# Reading a minibinder interface on a MagZ family protein

The target, a MagZ family protein from Erysipelothrix (possibly one domain of it): MTEIFEIIDAMRKQFGWDQSDTKETMSHFLLDEAKELVESLNEPEEAFKKELADVLMYAFAICMDEGYDVKTLIEDKANEVKQREY

The starting minibinder, 73 residues long: SRQIRKQILYTEVGIEILQQKAAQAQQDGDVEAYNKAMNTLQLQQNVLAKLRPALVVAEAEEAAEEGEEHHHH

Co-folded model of the target and the binder:
């Protein structure tokens, strides 16, 4: 996880986006990117991969800025889901 | 060209946020925050200055590829 965050951090700092990003703006761009991901299902696989990477970068950038541990966040949710009665 | 369009929009939103941060810092009398916001704003304006011409080129190349069959008048 640290290596992925370092890649995103370096990219954001290059363009100053680390200073302008907010939880709100990143969440809105994540929504728009998820729509583009669905649209890319009718495009070549490389287009789909690029849209998926954008979705992941926004989600991870939110975790970085909020101080969320990605592993813990996912484990807590997965454990919650596994404990449900069906 | 999709990537370039997304970076332009993202940077334009960032500029609006930085303008708001600079205005708030000025109202608060926070010189350090004001200078930081204005320096980042300049960086993002420079980013747009590079991205907008790159978009024009990318879109022109895509249009040429789509219109390879051409009737001359």
């Amino acid at each position: 996880m640290t290596e992925i965050f370092e890649i995103i951090d370096a990219m954001r700092k290059q363009f100053g986006w680390d200073q302008s990003d907010t939880k709100e703006t990143m969440s809105h761009f994540l929504l728009d990117e998820a729509k583009e991901l669905v649209e890319s299902l009718n495009e070549p696989e490389e287009a789909f991969k690029k849209e998926l990477a954008d979705v992941l970068m926004y989600a991870f950038a939110i975790c970085m800025d909020e101080g969320y541990d990605v592993k813990t966040l996912i484990e807590d949710k997965a454990n919650e889901v596994k404990q449900r009665e069906y | 060209s999709r990537q370039i369009r997304k970076q332009i929009l993202y940077t334009e939103v960032g500029i609006e946020i930085l303008q708001q941060k600079a205005a708030q810092a000025q109202q608060d009398g926070d010189v350090e925050a004001y200078n930081k916001a204005m320096n980042t704003l300049q960086l993002q304006q420079n980013v747009l200055a590079k991205l907008r011409p790159a978009l024009v080129v990318a879109e022109a190349e895509e249009a040429a590829e789509e219109g390879e069959e051409h009737h001359h008048h």

The site is mostly helical. The target offers an acidic patch (E33, E36, E43, E51, D54), aromatic side chains (F15, W17, F29, Y58) and a polar stretch (Q19, S20, D21). Binder helix 1 reaches all of these regions, while helix 2 lies against target F15, G16, Q19 and S20.

All structures and outcomes here are model predictions, not experimental results. Each step modifies the reference, the best design so far, which is initially the starting sequence.

## The target's acidic patch and aromatic surface

Step 1 combines K6P, I17T and L43Y, and predicted affinity decreases sharply. In the reference, binder K6 forms salt bridges with target E33, E36, E51 and D54, I17 rests on target S20 and T25, and L43 meets target F15. The variant cannot be placed reliably. Proline removes the charge and probably disturbs helix 1, though its effect cannot be separated from the others.

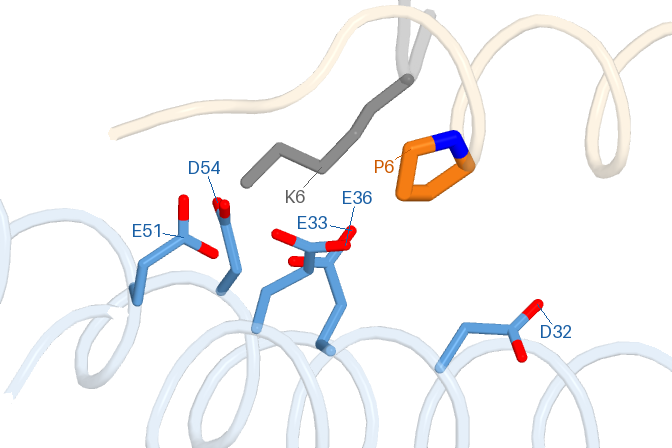
K6P near target D32, E33, E36, E51 and D54, with the old side chain gray, the new one orange and target residues blue. Throughout, dashed lines are the polar contacts of just the one model drawn; some don't hold up in repeat predictions, and the text doesn't count them.

Step 2 tries V13R, and the modelled interface deteriorates. Binder V13, in helix 1, sits against target T25 and F29, whereas the arginine variant has no dependable binding geometry. A long, charged side chain seems poorly suited to a spot that valine covers with compact nonpolar surface.

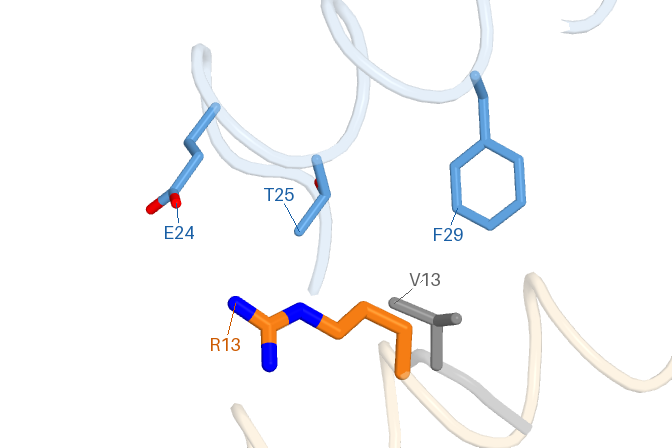
V13R beside target E24, T25 and F29.

Step 3, with V13F, Q44A and V47L, is far inferior by the score. In helix 2, binder Q44 hydrogen-bonds to target S20 and the G16 backbone, and V47 touches target F15. Alanine cannot make those side-chain bonds, and phenylalanine may crowd target F29, but the variant's placement is too uncertain to confirm either cause.

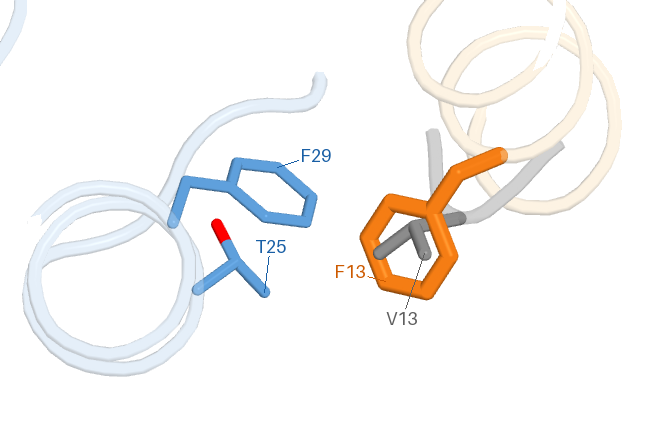
V13F with target T25 and F29.

Step 4 introduces L9P, Y10F and Q44K, and predicted affinity is much lower. Binder L9 normally leans on target F29, while Y10 lies among target W17, F29 and Y58 and hydrogen-bonds to D21. No convincing complex emerges. A proline within helix 1, the missing tyrosine hydroxyl and the lost glutamine amide could each contribute.

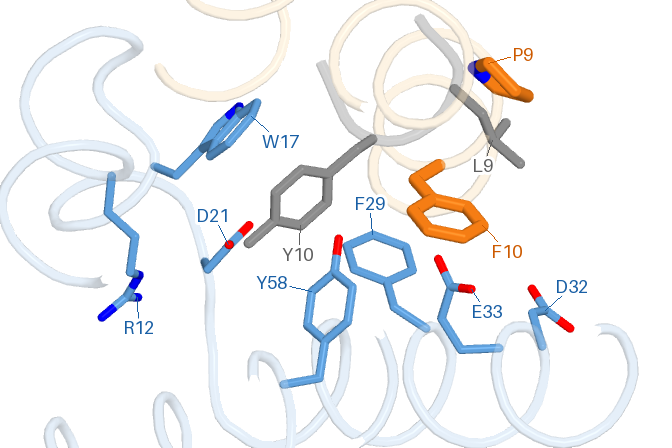
Y10F and L9P among target R12, W17, D21, F29, D32, E33 and Y58.

## Toward the ends of binder helix 1

Step 5, R2T, is predicted to be tolerated, with no real gain, so the reference stays. Binder R2 forms salt bridges with target E43 and E51, while threonine makes no lasting contact. These ion pairs may be worth little because they sit at the helix tip, where water can compete for the charges.

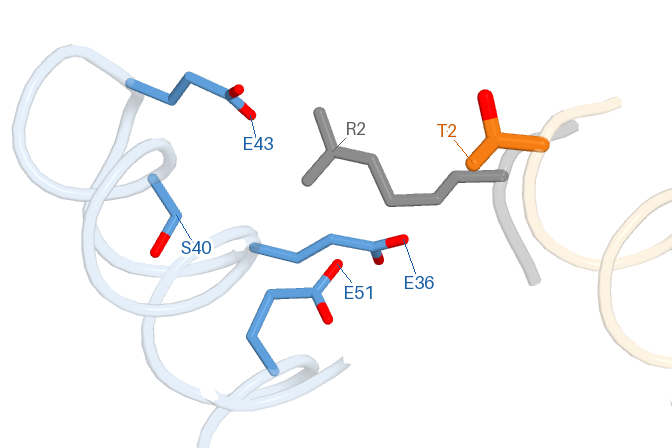
R2T near target E36, S40, E43 and E51.

In step 6, L18P, predicted affinity decreases. Binder L18 lies against target Q19 and S20, and the proline variant finds no well-defined position. Proline lacks the backbone NH that a helix uses for hydrogen bonding, so it plausibly costs both local shape and packing.

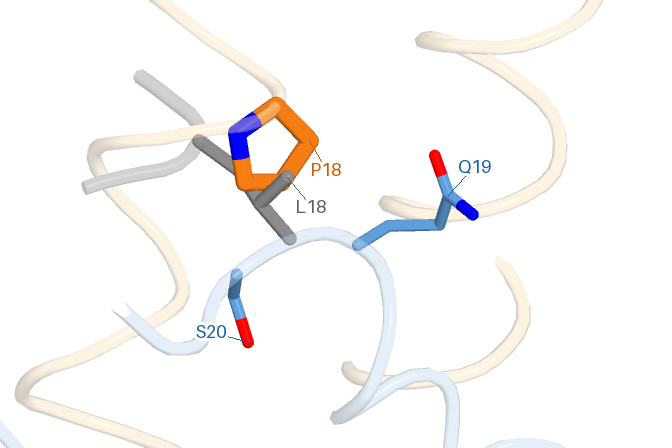
L18P beside target Q19 and S20.

Step 7 brings Q3L, K6E and Y10F, a set predicted to be severely damaging. Binder Q3 only grazes target D54, but K6E puts a negative charge where lysine faces the acidic patch, and Y10F removes the hydroxyl available to target D21. Repulsion is a reasonable suspect, although there is no trustworthy complex in which to check it.

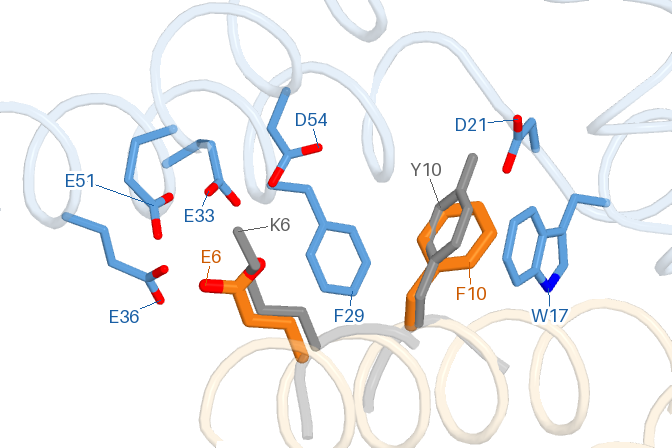
Y10F and K6E laid onto the reference pose, with target W17, D21, F29, E33, E36, E51 and D54.

With L18M in step 8, predicted affinity increases. Binder M18 contacts target Q19 and S20 just as leucine does, so the contacts alone do not explain the gain. The flexible, unbranched methionine may simply fit this surface more comfortably. L18M is carried forward in the new reference.

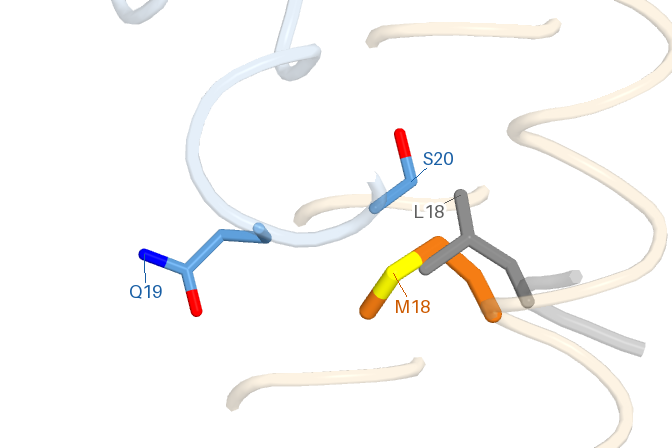
L18M beside target Q19 and S20.

## Binder helix 2 and neighbouring helix 1 positions

Step 9 makes G67A, and predicted affinity is essentially unchanged. Neither residue, far along binder helix 2, keeps any contact with the target. Alanine generally favors helices more than glycine does, but no benefit shows here and the reference stays.

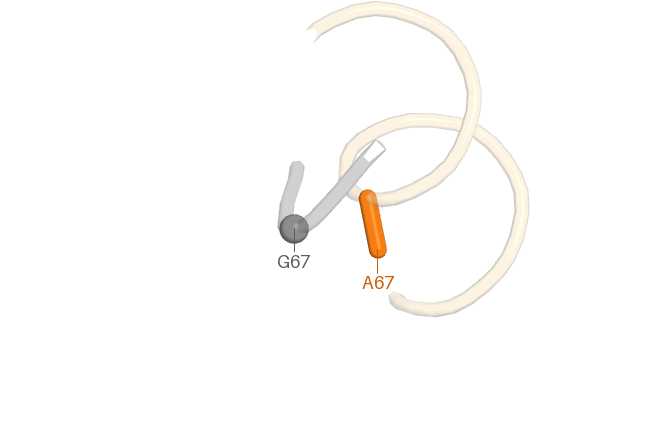
G67A, with no target residue close enough to draw.

Step 10 combines Y10L, K36E and L43A, and the modelled interface deteriorates badly. In the reference, binder Y10 sits among the target's aromatic rings, K36 brushes target Q19, and L43 covers target F15 and G16. The variant's binding mode is unresolved. Smaller side chains at 10 and 43 probably sacrifice packing, and leucine cannot hydrogen-bond to target D21.

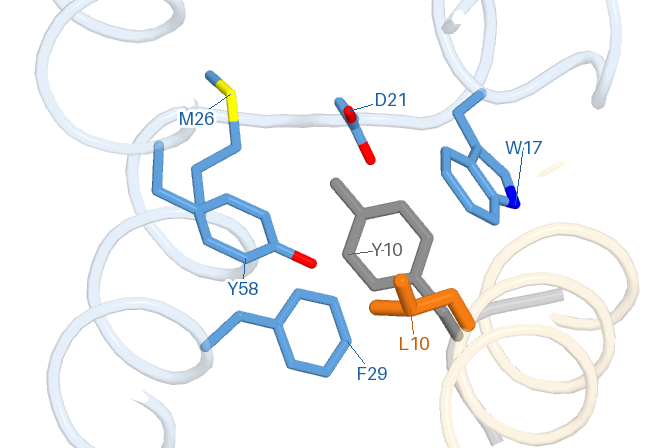
Y10L among target W17, D21, M26, F29 and Y58.

For step 11, K6L, L43I and Q44V, predicted affinity is far lower. Nonpolar side chains cannot reproduce binder K6's salt bridges to the acidic patch or Q44's hydrogen bonds to target G16 and S20. Adjacent beta-branched residues may also strain helix 2. Without a reliable structure, these remain inferences.

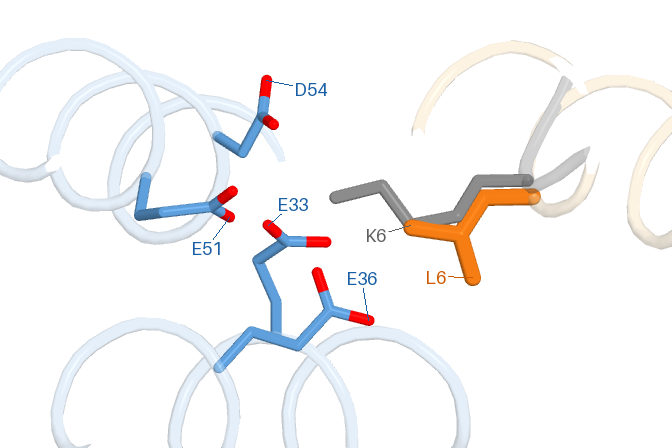
K6L laid onto the reference pose, with target E33, E36, E51 and D54.

Step 12, A54E, comes out about level by the score and is not kept. This binder helix 2 position has no persistent target contact before or after, which probably explains why the added charge matters so little.

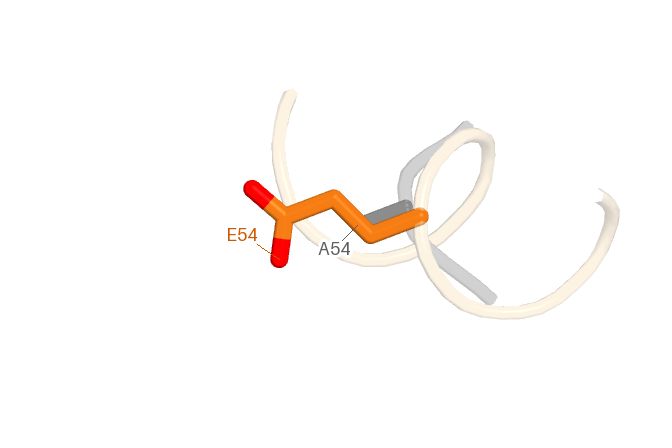
A54E, with no target residue within drawing range.

Step 13 applies V13I, G14L and Q44L, and predicted affinity decreases steeply. Binder G14 just reaches target S20, so leucine may lack room there, especially with a larger residue 13 facing target T25 and F29. Leucine at 44 also gives up the amide's hydrogen bonds. The model settles on no clear arrangement, and no single change can be blamed.

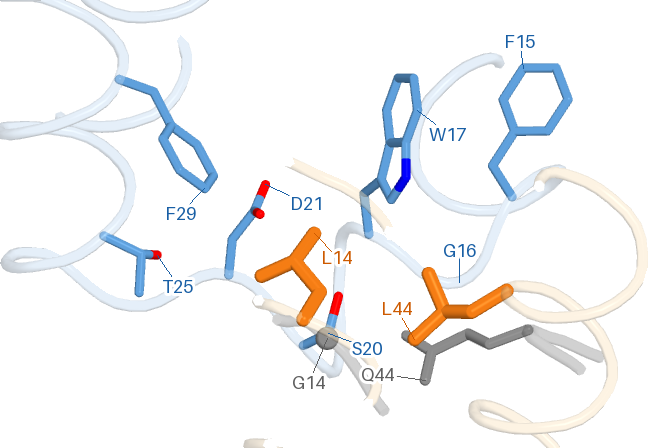
Q44L and G14L with target F15, G16, W17, S20, D21, T25 and F29.

Step 14 uses K6M, G14S and Q44Y and is greatly inferior by the score. Methionine has roughly lysine's shape but no charge for the target's acidic patch, and tyrosine is probably too bulky to copy glutamine's bonds to target G16 and S20. Serine adds volume near that same S20. The new contacts cannot be read with confidence.

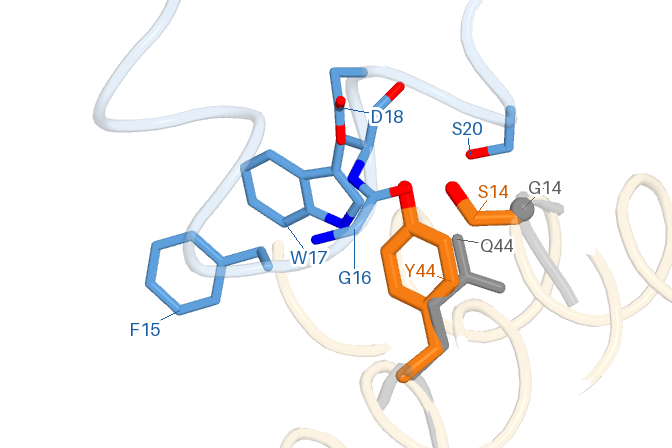
Q44Y and G14S laid onto the reference pose, with target F15, G16, W17, D18 and S20.

## The pocket around binder position 10

Step 15 combines Y10R, A49V and G67A, and the modelled interface improves greatly. Like tyrosine, binder R10 lies against target W17, F29 and Y58, but it forms a salt bridge with D21 and a hydrogen bond with Y58, despite the nearby positive charge of target R12. Elsewhere, binder Q7 gains contact with target W17, and Q44 adds packing against target G16 and a hydrogen bond to the F15 backbone. Binder L43 loses its contact with target F15.

Arginine's flat, charged guanidinium group suits a pocket of aromatic rings beside a carboxylate. It is the likeliest cause, since binder V49 and A67 make no stable target contact and G67A alone is neutral, but Y10R is not tested by itself. All three changes enter the reference.

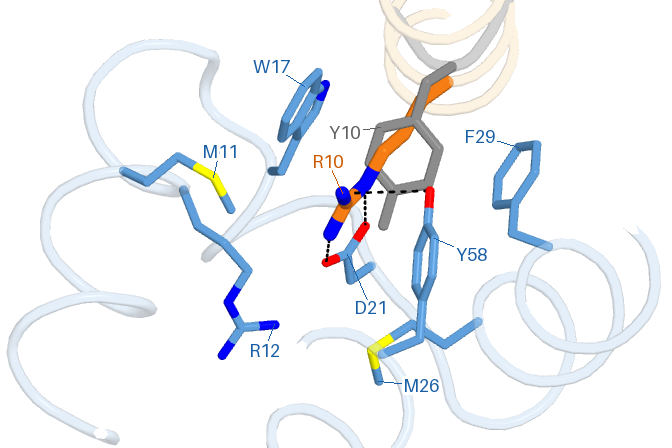
Y10R among target M11, R12, W17, D21, M26, F29 and Y58.

Step 16, R10W, is predicted to be strongly damaging. Tryptophan keeps the aromatic contacts, reaches target M11 and hydrogen-bonds to D21, but loses the salt bridge and the bond to target Y58. Binder L43 regains target F15, while Q44 loses its newly acquired contacts. Extra nonpolar surface apparently cannot make up for arginine's polar interactions.

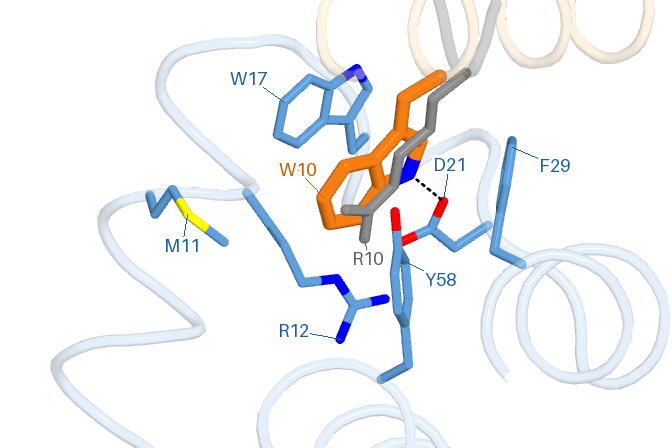
R10W among target M11, R12, W17, D21, F29 and Y58.

Step 17 makes R10K, T11I and V13L, and predicted affinity is much lower. Lysine retains the aromatic contacts and the hydrogen bond to target Y58, but not the salt bridge to D21. Binder I11 trades threonine's hydrogen bond to target W17 for packing against F15 and W17, and L13 still meets target T25 and F29. Binder K6, Q7 and L9 lose packing against target E33, W17 and F29, respectively. Helix 1 may be seated less well, with no one change isolated as the cause.

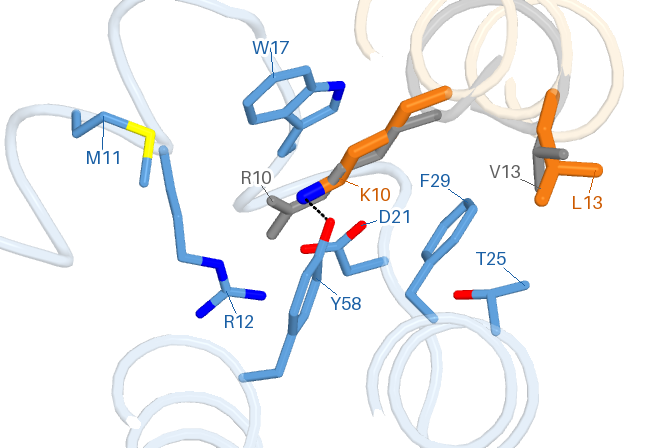
R10K and V13L with target M11, R12, W17, D21, T25, F29 and Y58.

With R10S in step 18, predicted affinity decreases sharply. The binder no longer has a clear position on the target. Serine is uncharged and presumably too short to span target W17, F29 and Y58 or reach D21 as arginine does.

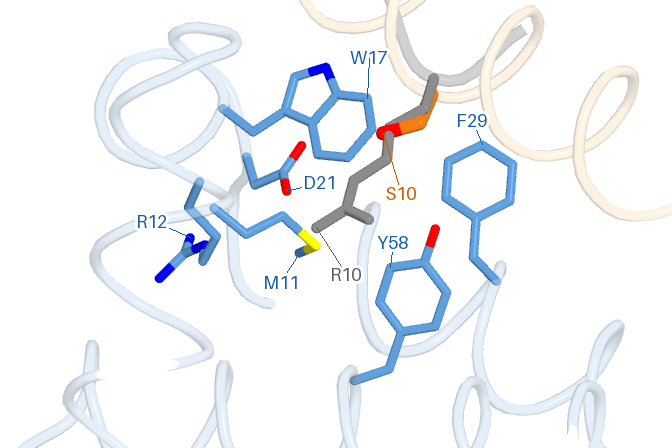
R10S among target M11, R12, W17, D21, F29 and Y58.

## The whole interface

The best design comes from step 15 and carries Y10R, L18M, A49V and G67A. Its interface is confidently modelled, and its predicted affinity is far higher than that of the starting design.

Its sequence: SRQIRKQILRTEVGIEIMQQKAAQAQQDGDVEAYNKAMNTLQLQQNVLVKLRPALVVAEAEEAAEEAEEHHHH

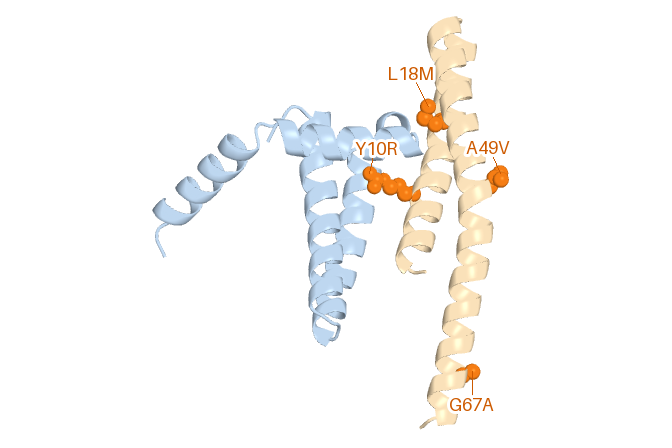
The final complex, with the target pale blue, the binder pale orange and side chains that differ from the start as orange spheres.

The predictions most clearly favor arginine at binder position 10, lying against target W17, F29 and Y58 while pairing with D21. They also prefer methionine to leucine at 18, against target Q19 and S20, and compact valine to arginine at 13, against target T25 and F29.

On weaker evidence, drawn only from combined changes, they favor keeping binder K6 at the acidic patch, the Q44 amide at target S20 and the F15 and G16 backbone, and the T11 hydroxyl at target W17. Binder L9, I17 and V47 supply surrounding nonpolar packing, while positions 2, 54 and 67 tolerate the changes tried.

The predictions argue against proline in helix 1 and against replacing binder R10 with either a large aromatic or a small polar residue. More tentatively, they disfavor removing the positive charge at 6, adding bulk at 14 and giving up the amide at 44.